A binder at this site faces a mixed chemical problem: greasy side chains on strands and helices lie among charged residues and exposed backbone, and any polar group it buries needs a partner to replace water. The target is a bacterial Toll/interleukin-1 receptor domain-containing protein, and the binder is an antibody Fv.

Target: MTYAAFISHATEDKDDLVRPLADILQRLGHTIWYDEFQLRVGDSLRRSIDKGLASSQFGIVVLSPSFFAKQWPQYELDGLVAKEIAGGKVILPLWHKISKDEVLAYSPTLADKVALNTASYSIDELGAALSNVLKGT

Starting design: VH: QVQLVQSGAEVKKPGSSVKVSCKASGGSFSNLAISWVRQAPGQGLEWMGGIIPFLGLINYAQKFQGRVTITADESTSTAYMELSSLRSEDTAVYYCARDDTENNDFGFNFDVWGQGTLVTVSS VL: AIRMTQSPSSVSASVGDRVTITCRASQGTTGFVAWYQQKPGRAPKLLISTNGRLASGVPSRFSGGGSGRGFTLTISSLQLEDFATYYCQQFSGLRYTFGQGTKVEIK

Modelled complex:
Amino acid sequence: MTYAAFISHATEDKDDLVRPLADILQRLGHTIWYDEFQLRVGDSLRRSIDKGLASSQFGIVVLSPSFFAKQWPQYELDGLVAKEIAGGKVILPLWHKISKDEVLAYSPTLADKVALNTASYSIDELGAALSNVLKGT
Amino acid sequence: QVQLVQSGAEVKKPGSSVKVSCKASGGSFSNLAISWVRQAPGQGLEWMGGIIPFLGLINYAQKFQGRVTITADESTSTAYMELSSLRSEDTAVYYCARDDTENNDFGFNFDVWGQGTLVTVSS
Amino acid sequence: AIRMTQSPSSVSASVGDRVTITCRASQGTTGFVAWYQQKPGRAPKLLISTNGRLASGVPSRFSGGGSGRGFTLTISSLQLEDFATYYCQQFSGLRYTFGQGTKVEIK
């Protein structure tokens, strides 16, 4: 049990966001787990999140057009806003290439959840912001 | 555009409690990221705790853990801070402040502040 | 918890002076810190957000800088309305922390 965070993401977001972000967080001293958390059509989102949180304090979930293209059932999307997780573990949503109106079309509850937006930060700034969160505990 | 309006000044005796309200208006309130910051006379700003929707929890500064309770009522767009076991050194102006949540994007800074509530603790 | 230490605690300056305020973290932090201006009897006002941008309506004579453990607020040409107390602020460890303040006074 050794990861600061895992990064749940659609495979399409790996090269432009997830790998660079993980590299920055690792340079800042955090152990990041992401290769096993590429989401595909037919996966169980809940089971993937539970797997990551079994060995991580934080779960970063990349909410992007490619993420929503996996066509999650509504109850799985609603489960992402449930923050009751044993041991004080936390899900950190990250909006990537997506507007509030687009998220709202998929899930009103996710659209209301406060997140970090990749449009608001350079990749280095995003890494710094997340590093400051991950240093908590 | 968003405004935070706090309840009025209070005078309290040592050992009692105070509950300060902070009502938000002029915007959407589904994402209340409200913190409480106090300032004793002639002193600096001191974060007490806050509702941090990004983390899905309410967190407190270690100094105030066990004495402060922060709650919110979304139906009235109002946050509350209750400080118990008051002492004379709790005399201060208590501010509520909103973390910047423009487009549901958590900014880690306070862009809107209430007017402050003076709480005086004297015997 | 990270402590934020500002220096100087006060500075006497004249209109037109360049003023630099320093904020140091007790532990390494990355990115920018936020900066606030407060006048007596008033609530603090955000000047510079943690992404390094000026808040709405803040003059371009204000700028933020630094990284790691040392951060600065610079006022390039001090104006009468800039005499106030300035605070830095960061978020780390699931908590917010303010510096102790720097008072900018008329010389």

All structures and effects on binding here are computed, not measured. Numbering is sequential along each chain, not by antibody convention. Binder residues are marked heavy-chain or light-chain; unmarked numbered residues are the target's.

## Candidate 1

Q: Is threonine in place of heavy-chain Leu57 a predicted improvement or regression for binding?

A: A regression, so the starting design remains the working design. The leucine has no steady target contact, and the variant cannot be placed reliably, so contacts leave this unexplained.

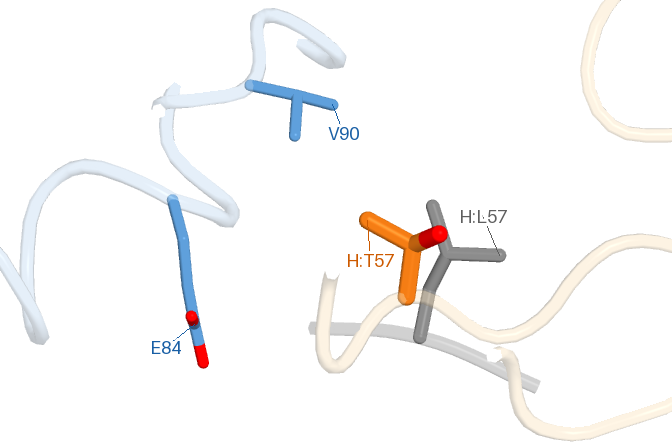
Threonine (orange) in place of heavy-chain Leu57 (gray), with the target's Glu84 and Val90 (blue). The close-ups each come from a single predicted structure, whose polar contacts are dashed; a bond that most other predictions lack is treated as absent in the text.

## Candidate 2

Q: Suppose valine goes in place of light-chain Thr30. Is that an expected upgrade?

A: No, a downgrade. The threonine rests against Leu28 and Ala128 and hydrogen-bonds to the latter's backbone. Valine's lack of a hydroxyl may matter at this stage, though its pose is uncertain.

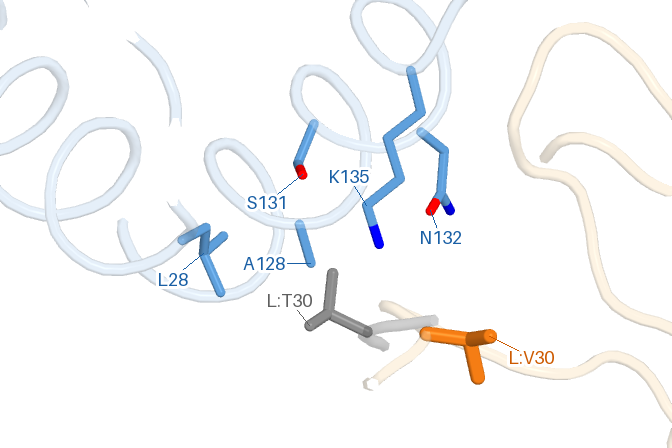
Valine in place of light-chain Thr30, near Leu28, Ala128 and Asn132.

## Candidate 3

Q: Is glycine in place of heavy-chain Asp105, with histidine in place of light-chain Ser92, harmful or helpful to the modelled complex?

A: Harmful. The aspartate hydrogen-bonds to Ser120 and the Asn117 backbone, while the serine only grazes Asn132 and Lys135. No dependable pose emerges. Losing those bonds is a plausible cause, but neither edit is isolated.

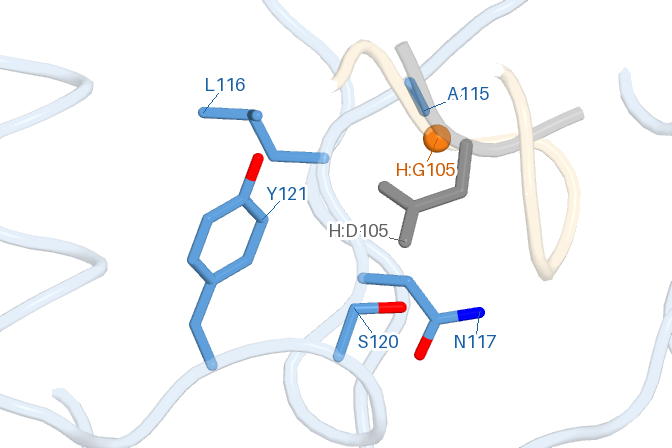
Glycine in place of heavy-chain Asp105, near Asn117 and Ser120.

## Candidate 4

Q: Is predicted binding enhanced by arginine in place of heavy-chain Phe106?

A: No, greatly diminished. The phenylalanine lies against Val114 and pairs its backbone with Ala115. The variant's placement is unresolved; a flexible, charged side chain may support that pairing poorly.

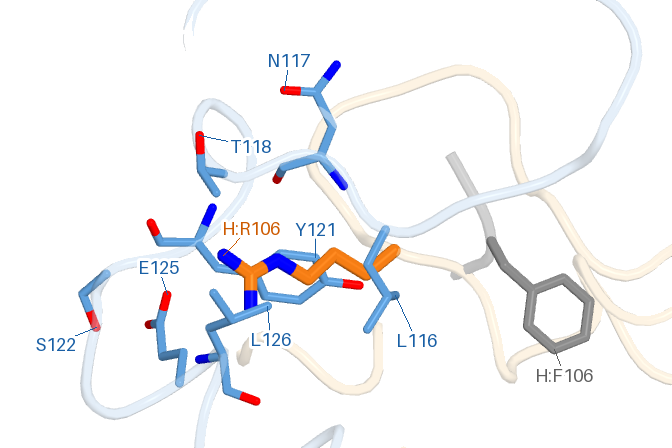
Arginine in place of heavy-chain Phe106, overlaid on the earlier pose near Leu116, Tyr121 and Glu125.

## Candidate 5

Q: Is threonine in place of heavy-chain Phe108, with histidine in place of light-chain Asn51, a computed improvement or regression?

A: A large regression. The phenylalanine covers Leu116 and Val133, whereas the asparagine merely brushes Ser120, Tyr121 and Glu125. Lost hydrophobic cover could explain it, but the edits come together and yield no trustworthy pose.

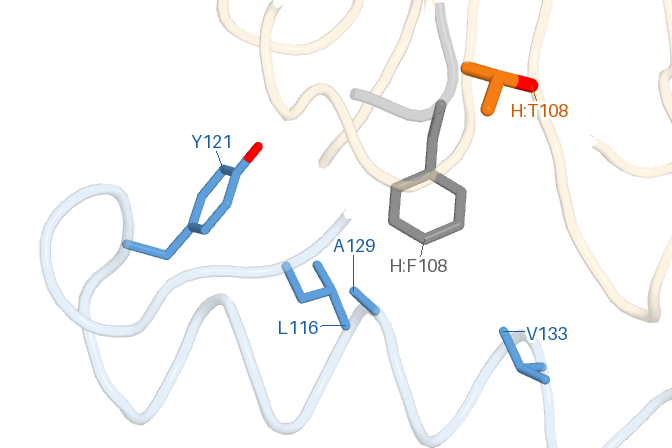
Threonine in place of heavy-chain Phe108, near Leu116, Ala129 and Val133.

## Candidate 6

Q: Suppose isoleucine goes in place of heavy-chain Leu55, and asparagine in place of light-chain Leu94. Is that a predicted upgrade?

A: Yes, an upgrade, and both edits enter the working design. Isoleucine, like leucine, skims Val90, Leu92 and Val133. Asparagine turns a faint contact with Gly136 into packing and a hydrogen bond to its backbone, and heavy-chain Phe108 gains Ala129. The new bond may help, though credit cannot be divided.

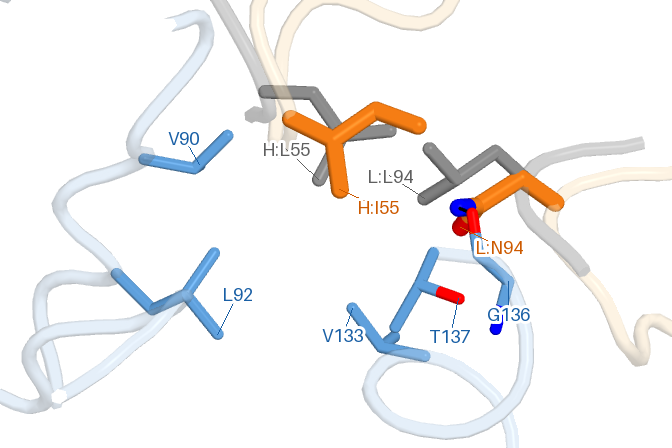
Asparagine in place of light-chain Leu94 and isoleucine in place of heavy-chain Leu55, near Val90, Val133 and Gly136.

## Candidate 7

Q: Is alanine in place of light-chain Phe32 harmful or helpful to the modelled complex?

A: Neither; it is roughly neutral and is not kept. The ring's contact with Glu125 disappears, while heavy-chain Ile55 settles against Val90, perhaps compensating.

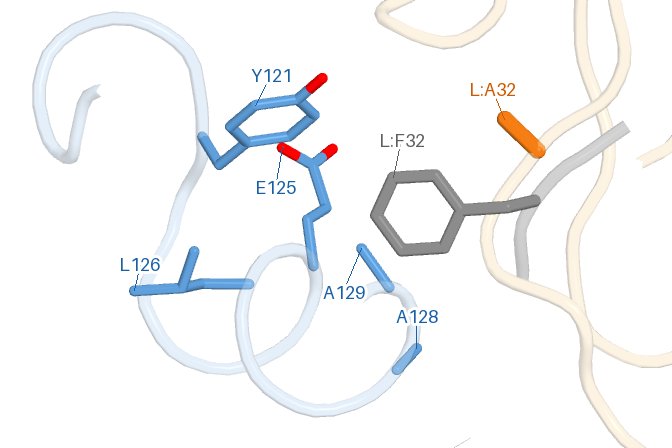
Alanine in place of light-chain Phe32, near Tyr121 and Glu125.

## Candidate 8

Q: Is predicted binding enhanced by glutamate in place of heavy-chain Asp105?

A: Yes, enhanced, and the edit is kept. The hydrogen bond to Ser120 persists, while packing against Asn117 replaces the bond to its backbone. Heavy-chain Phe106 loses its Val114 contact. The extra methylene may let the acid reach Ser120 more comfortably.

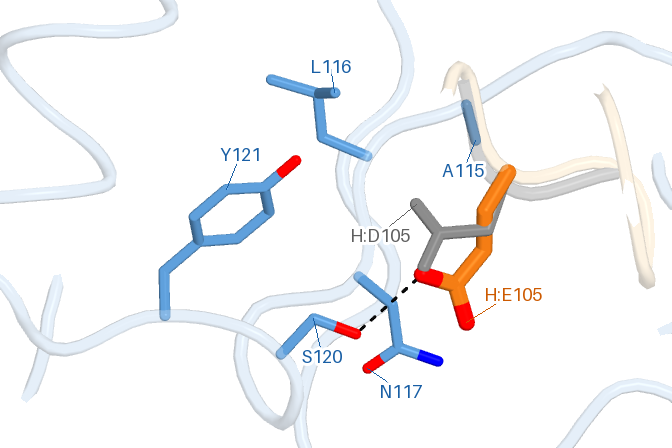
Glutamate in place of heavy-chain Asp105, near Asn117 and Ser120.

## Candidate 9

Q: Is aspartate in place of heavy-chain Asn104, with tyrosine in place of light-chain Phe32, a computed improvement or regression?

A: A large regression. The asparagine hydrogen-bonds to the Asp112 backbone, and the phenylalanine touches Glu125. Aspartate cannot donate such a bond and brings negative charge near an acid. That is a possible cause, but the pose is uncertain and tyrosine may contribute.

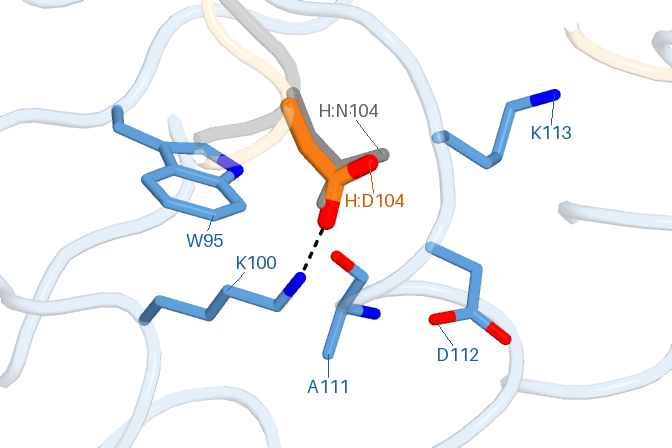
Aspartate in place of heavy-chain Asn104, near Lys100 and Asp112.

## Candidate 10

Q: Suppose glutamine goes in place of light-chain Phe91. Is that an expected upgrade?

A: No, a steep downgrade. The phenylalanine meets Asn132 through packing and a backbone hydrogen bond. Glutamine gives no reliable pose, suggesting that the ring helps seat this loop.

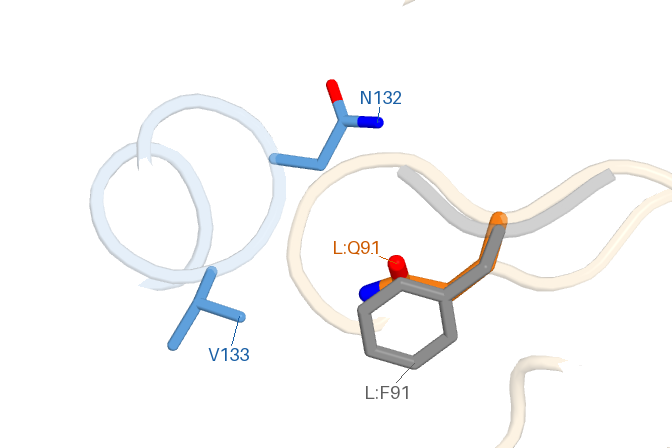
Glutamine in place of light-chain Phe91, overlaid on the earlier pose near Asn132 and Val133.

## Candidate 11

Q: Is leucine in place of heavy-chain Asn31 harmful or helpful to the modelled complex?

A: Very harmful. A hydrogen bond to the Asp112 backbone gives way to contact with Val114. The binder shifts, and packing is lost between light-chain Phe91 and Asn132 and between light-chain Asn94 and Val133. The polar contact may help orient the antibody.

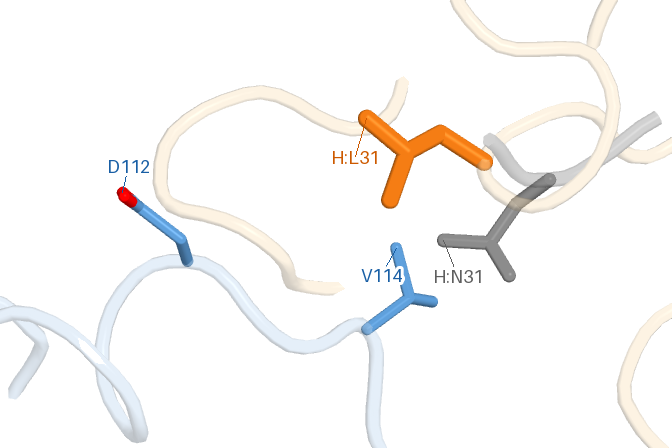
Leucine in place of heavy-chain Asn31, near Asp112 and Val114, with the old binder overlaid on the new pose.

## Candidate 12

Q: Is predicted binding enhanced by tyrosine in place of heavy-chain Leu57, with alanine in place of heavy-chain Asn103?

A: No, sharply diminished. The leucine hardly reaches Val90, and the asparagine only grazes Trp95 and Lys100. With the variant's pose unresolved, these slight contacts do not explain the loss.

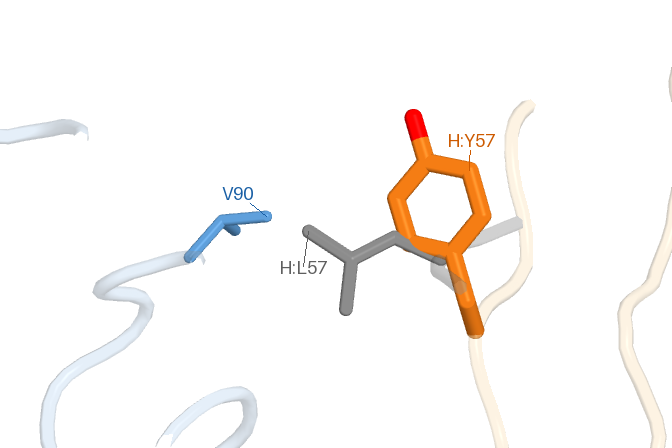
Tyrosine in place of heavy-chain Leu57, overlaid on the earlier pose near Val90.

## Candidate 13

Q: Is serine in place of both heavy-chain Phe29 and light-chain Thr50 a computed improvement or regression?

A: An improvement, and both edits join the working design. Neither position steadily touches the target before or after, and heavy-chain Phe54 loses its Val114 contact. The contacts offer no explanation; an indirect effect on loop shape is possible.

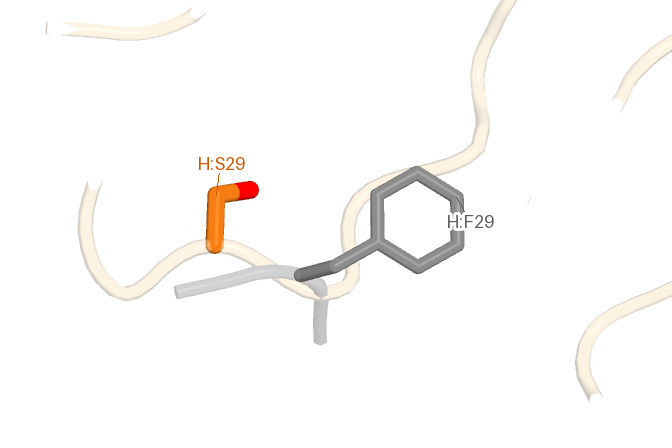
Serine in place of heavy-chain Phe29, with no target residue close enough to draw.

## Candidate 14

Q: Suppose tyrosine goes in place of heavy-chain Pro53, and tryptophan in place of heavy-chain Phe54. Is that a predicted upgrade?

A: No, a major downgrade. Tyrosine keeps proline's contact with Val114. Tryptophan retains Leu92, Leu116, Leu130 and Val133, trading Ala115 for Val114, and new contacts even appear elsewhere. These changes do not account for the result, though crowding or the loss of proline's rigidity might.

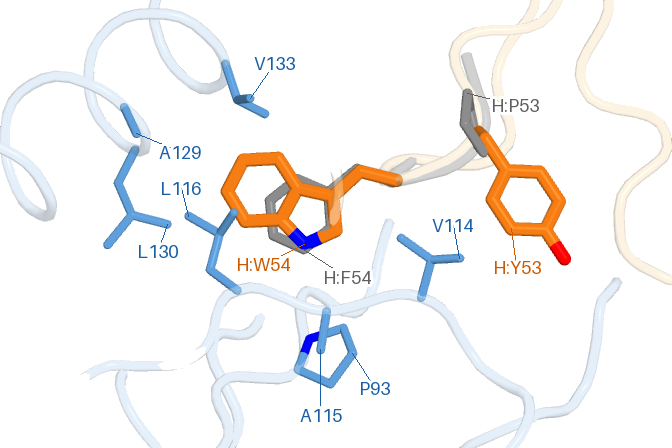
Tryptophan in place of heavy-chain Phe54 and tyrosine in place of heavy-chain Pro53, near Val114, Leu116 and Val133.

## Candidate 15

Q: Is tyrosine in place of light-chain Thr30, with glutamine in place of light-chain Gly93, harmful or helpful to the modelled complex?

A: Neither; the pair is roughly neutral and is not kept. The threonine by now only brushes the target, whereas tyrosine lies against Asp124 and Ala128. Glutamine preserves glycine's backbone bond with Asn132 and adds contact with Lys135. More contact need not mean better predicted binding.

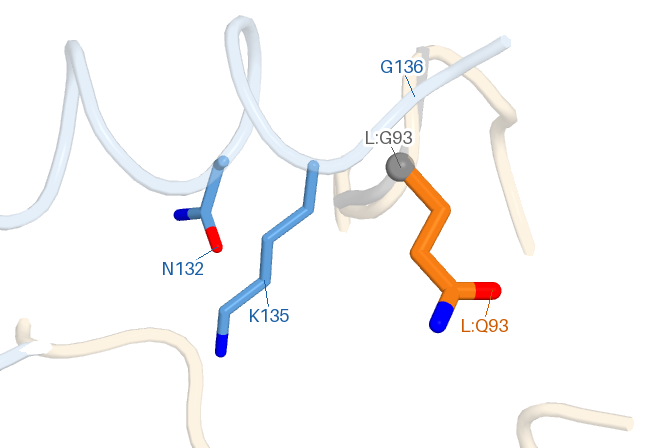
Glutamine in place of light-chain Gly93, near Asn132 and Lys135.

## Candidate 16

Q: Is predicted binding enhanced by tryptophan in place of light-chain Phe91?

A: No, greatly diminished. The phenylalanine now only skims Asn132 and Val133; tryptophan presses against both and Ala129. Light-chain Thr30 gains packing with Asn132, but light-chain Phe32 loses it with Ala128, and light-chain Asn94 with Val133. The larger ring may displace its neighbours.

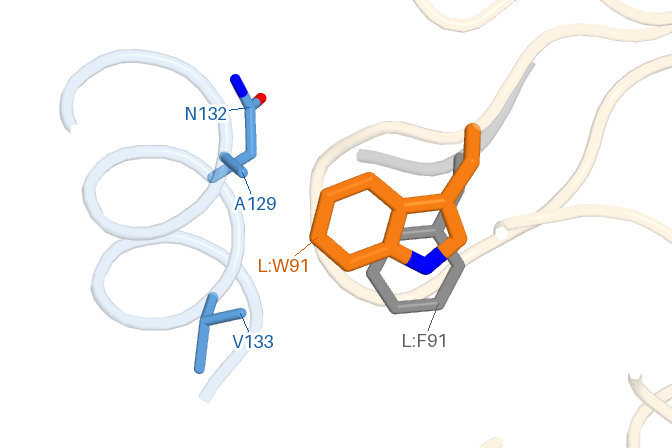
Tryptophan in place of light-chain Phe91, near Ala129, Asn132 and Val133.

## Candidate 17

Q: In the current working design, is glutamine in place of light-chain Phe91 a predicted improvement or regression?

A: Again a large regression, with no dependable pose. Since the phenylalanine touches Asn132 and Val133 so lightly, its size and nonpolar character may matter mainly for supporting the binder's loops.

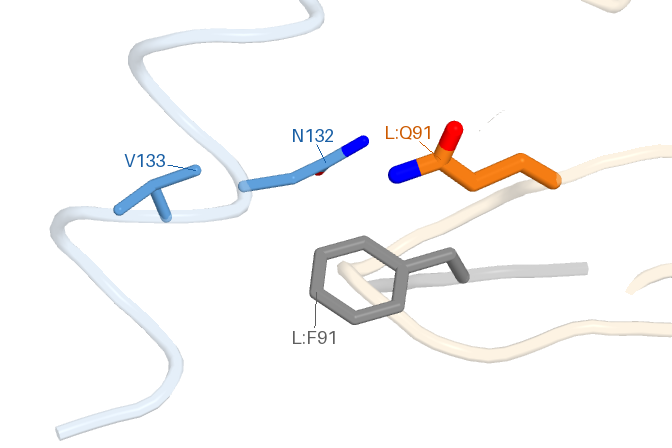
Glutamine in place of light-chain Phe91, near Asn132 and Val133.

## What this target wants

Candidate 13 is the overall best, with a confidently modelled interface and far better predicted binding than the start. It carries heavy-chain Ser29, Ile55 and Glu105, and light-chain Ser50 and Asn94.

Final design: VH: QVQLVQSGAEVKKPGSSVKVSCKASGGSSSNLAISWVRQAPGQGLEWMGGIIPFIGLINYAQKFQGRVTITADESTSTAYMELSSLRSEDTAVYYCARDDTENNEFGFNFDVWGQGTLVTVSS VL: AIRMTQSPSSVSASVGDRVTITCRASQGTTGFVAWYQQKPGRAPKLLISSNGRLASGVPSRFSGGGSGRGFTLTISSLQLEDFATYYCQQFSGNRYTFGQGTKVEIK

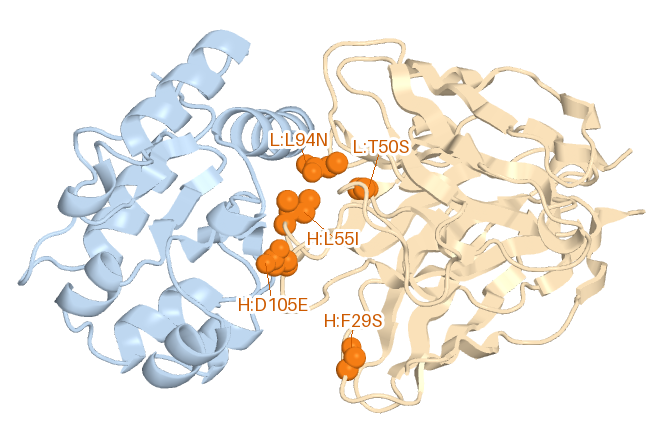
The final complex, with the target pale blue, the binder pale orange and the changed side chains as orange spheres.

The predictions favor a hydrophobic centre, with heavy-chain Phe54 and Phe108 covering the patch formed by Leu92, Leu116, Ala129, Leu130 and Val133. Beside it, heavy-chain Asn104 and Phe106 pair backbones with Ala115, and light-chain Gly93 does so with Asn132.

Around that centre, they favor polar partners: a neutral amide at heavy-chain 104 for Lys100 and the Asp112 backbone, glutamate at heavy-chain 105 for Ser120, and asparagine at light-chain 94 for backbone near Val133. The evidence for heavy-chain 54, 104 and 108 and light-chain 94 comes from paired edits, so it is less certain.

They also favor keeping heavy-chain Asn31 and Leu57 and light-chain Phe91, despite their modest contacts. They disfavor arginine at heavy-chain 106, enlarging heavy-chain 53 and 54 together, and either glutamine or a bulkier ring at light-chain 91.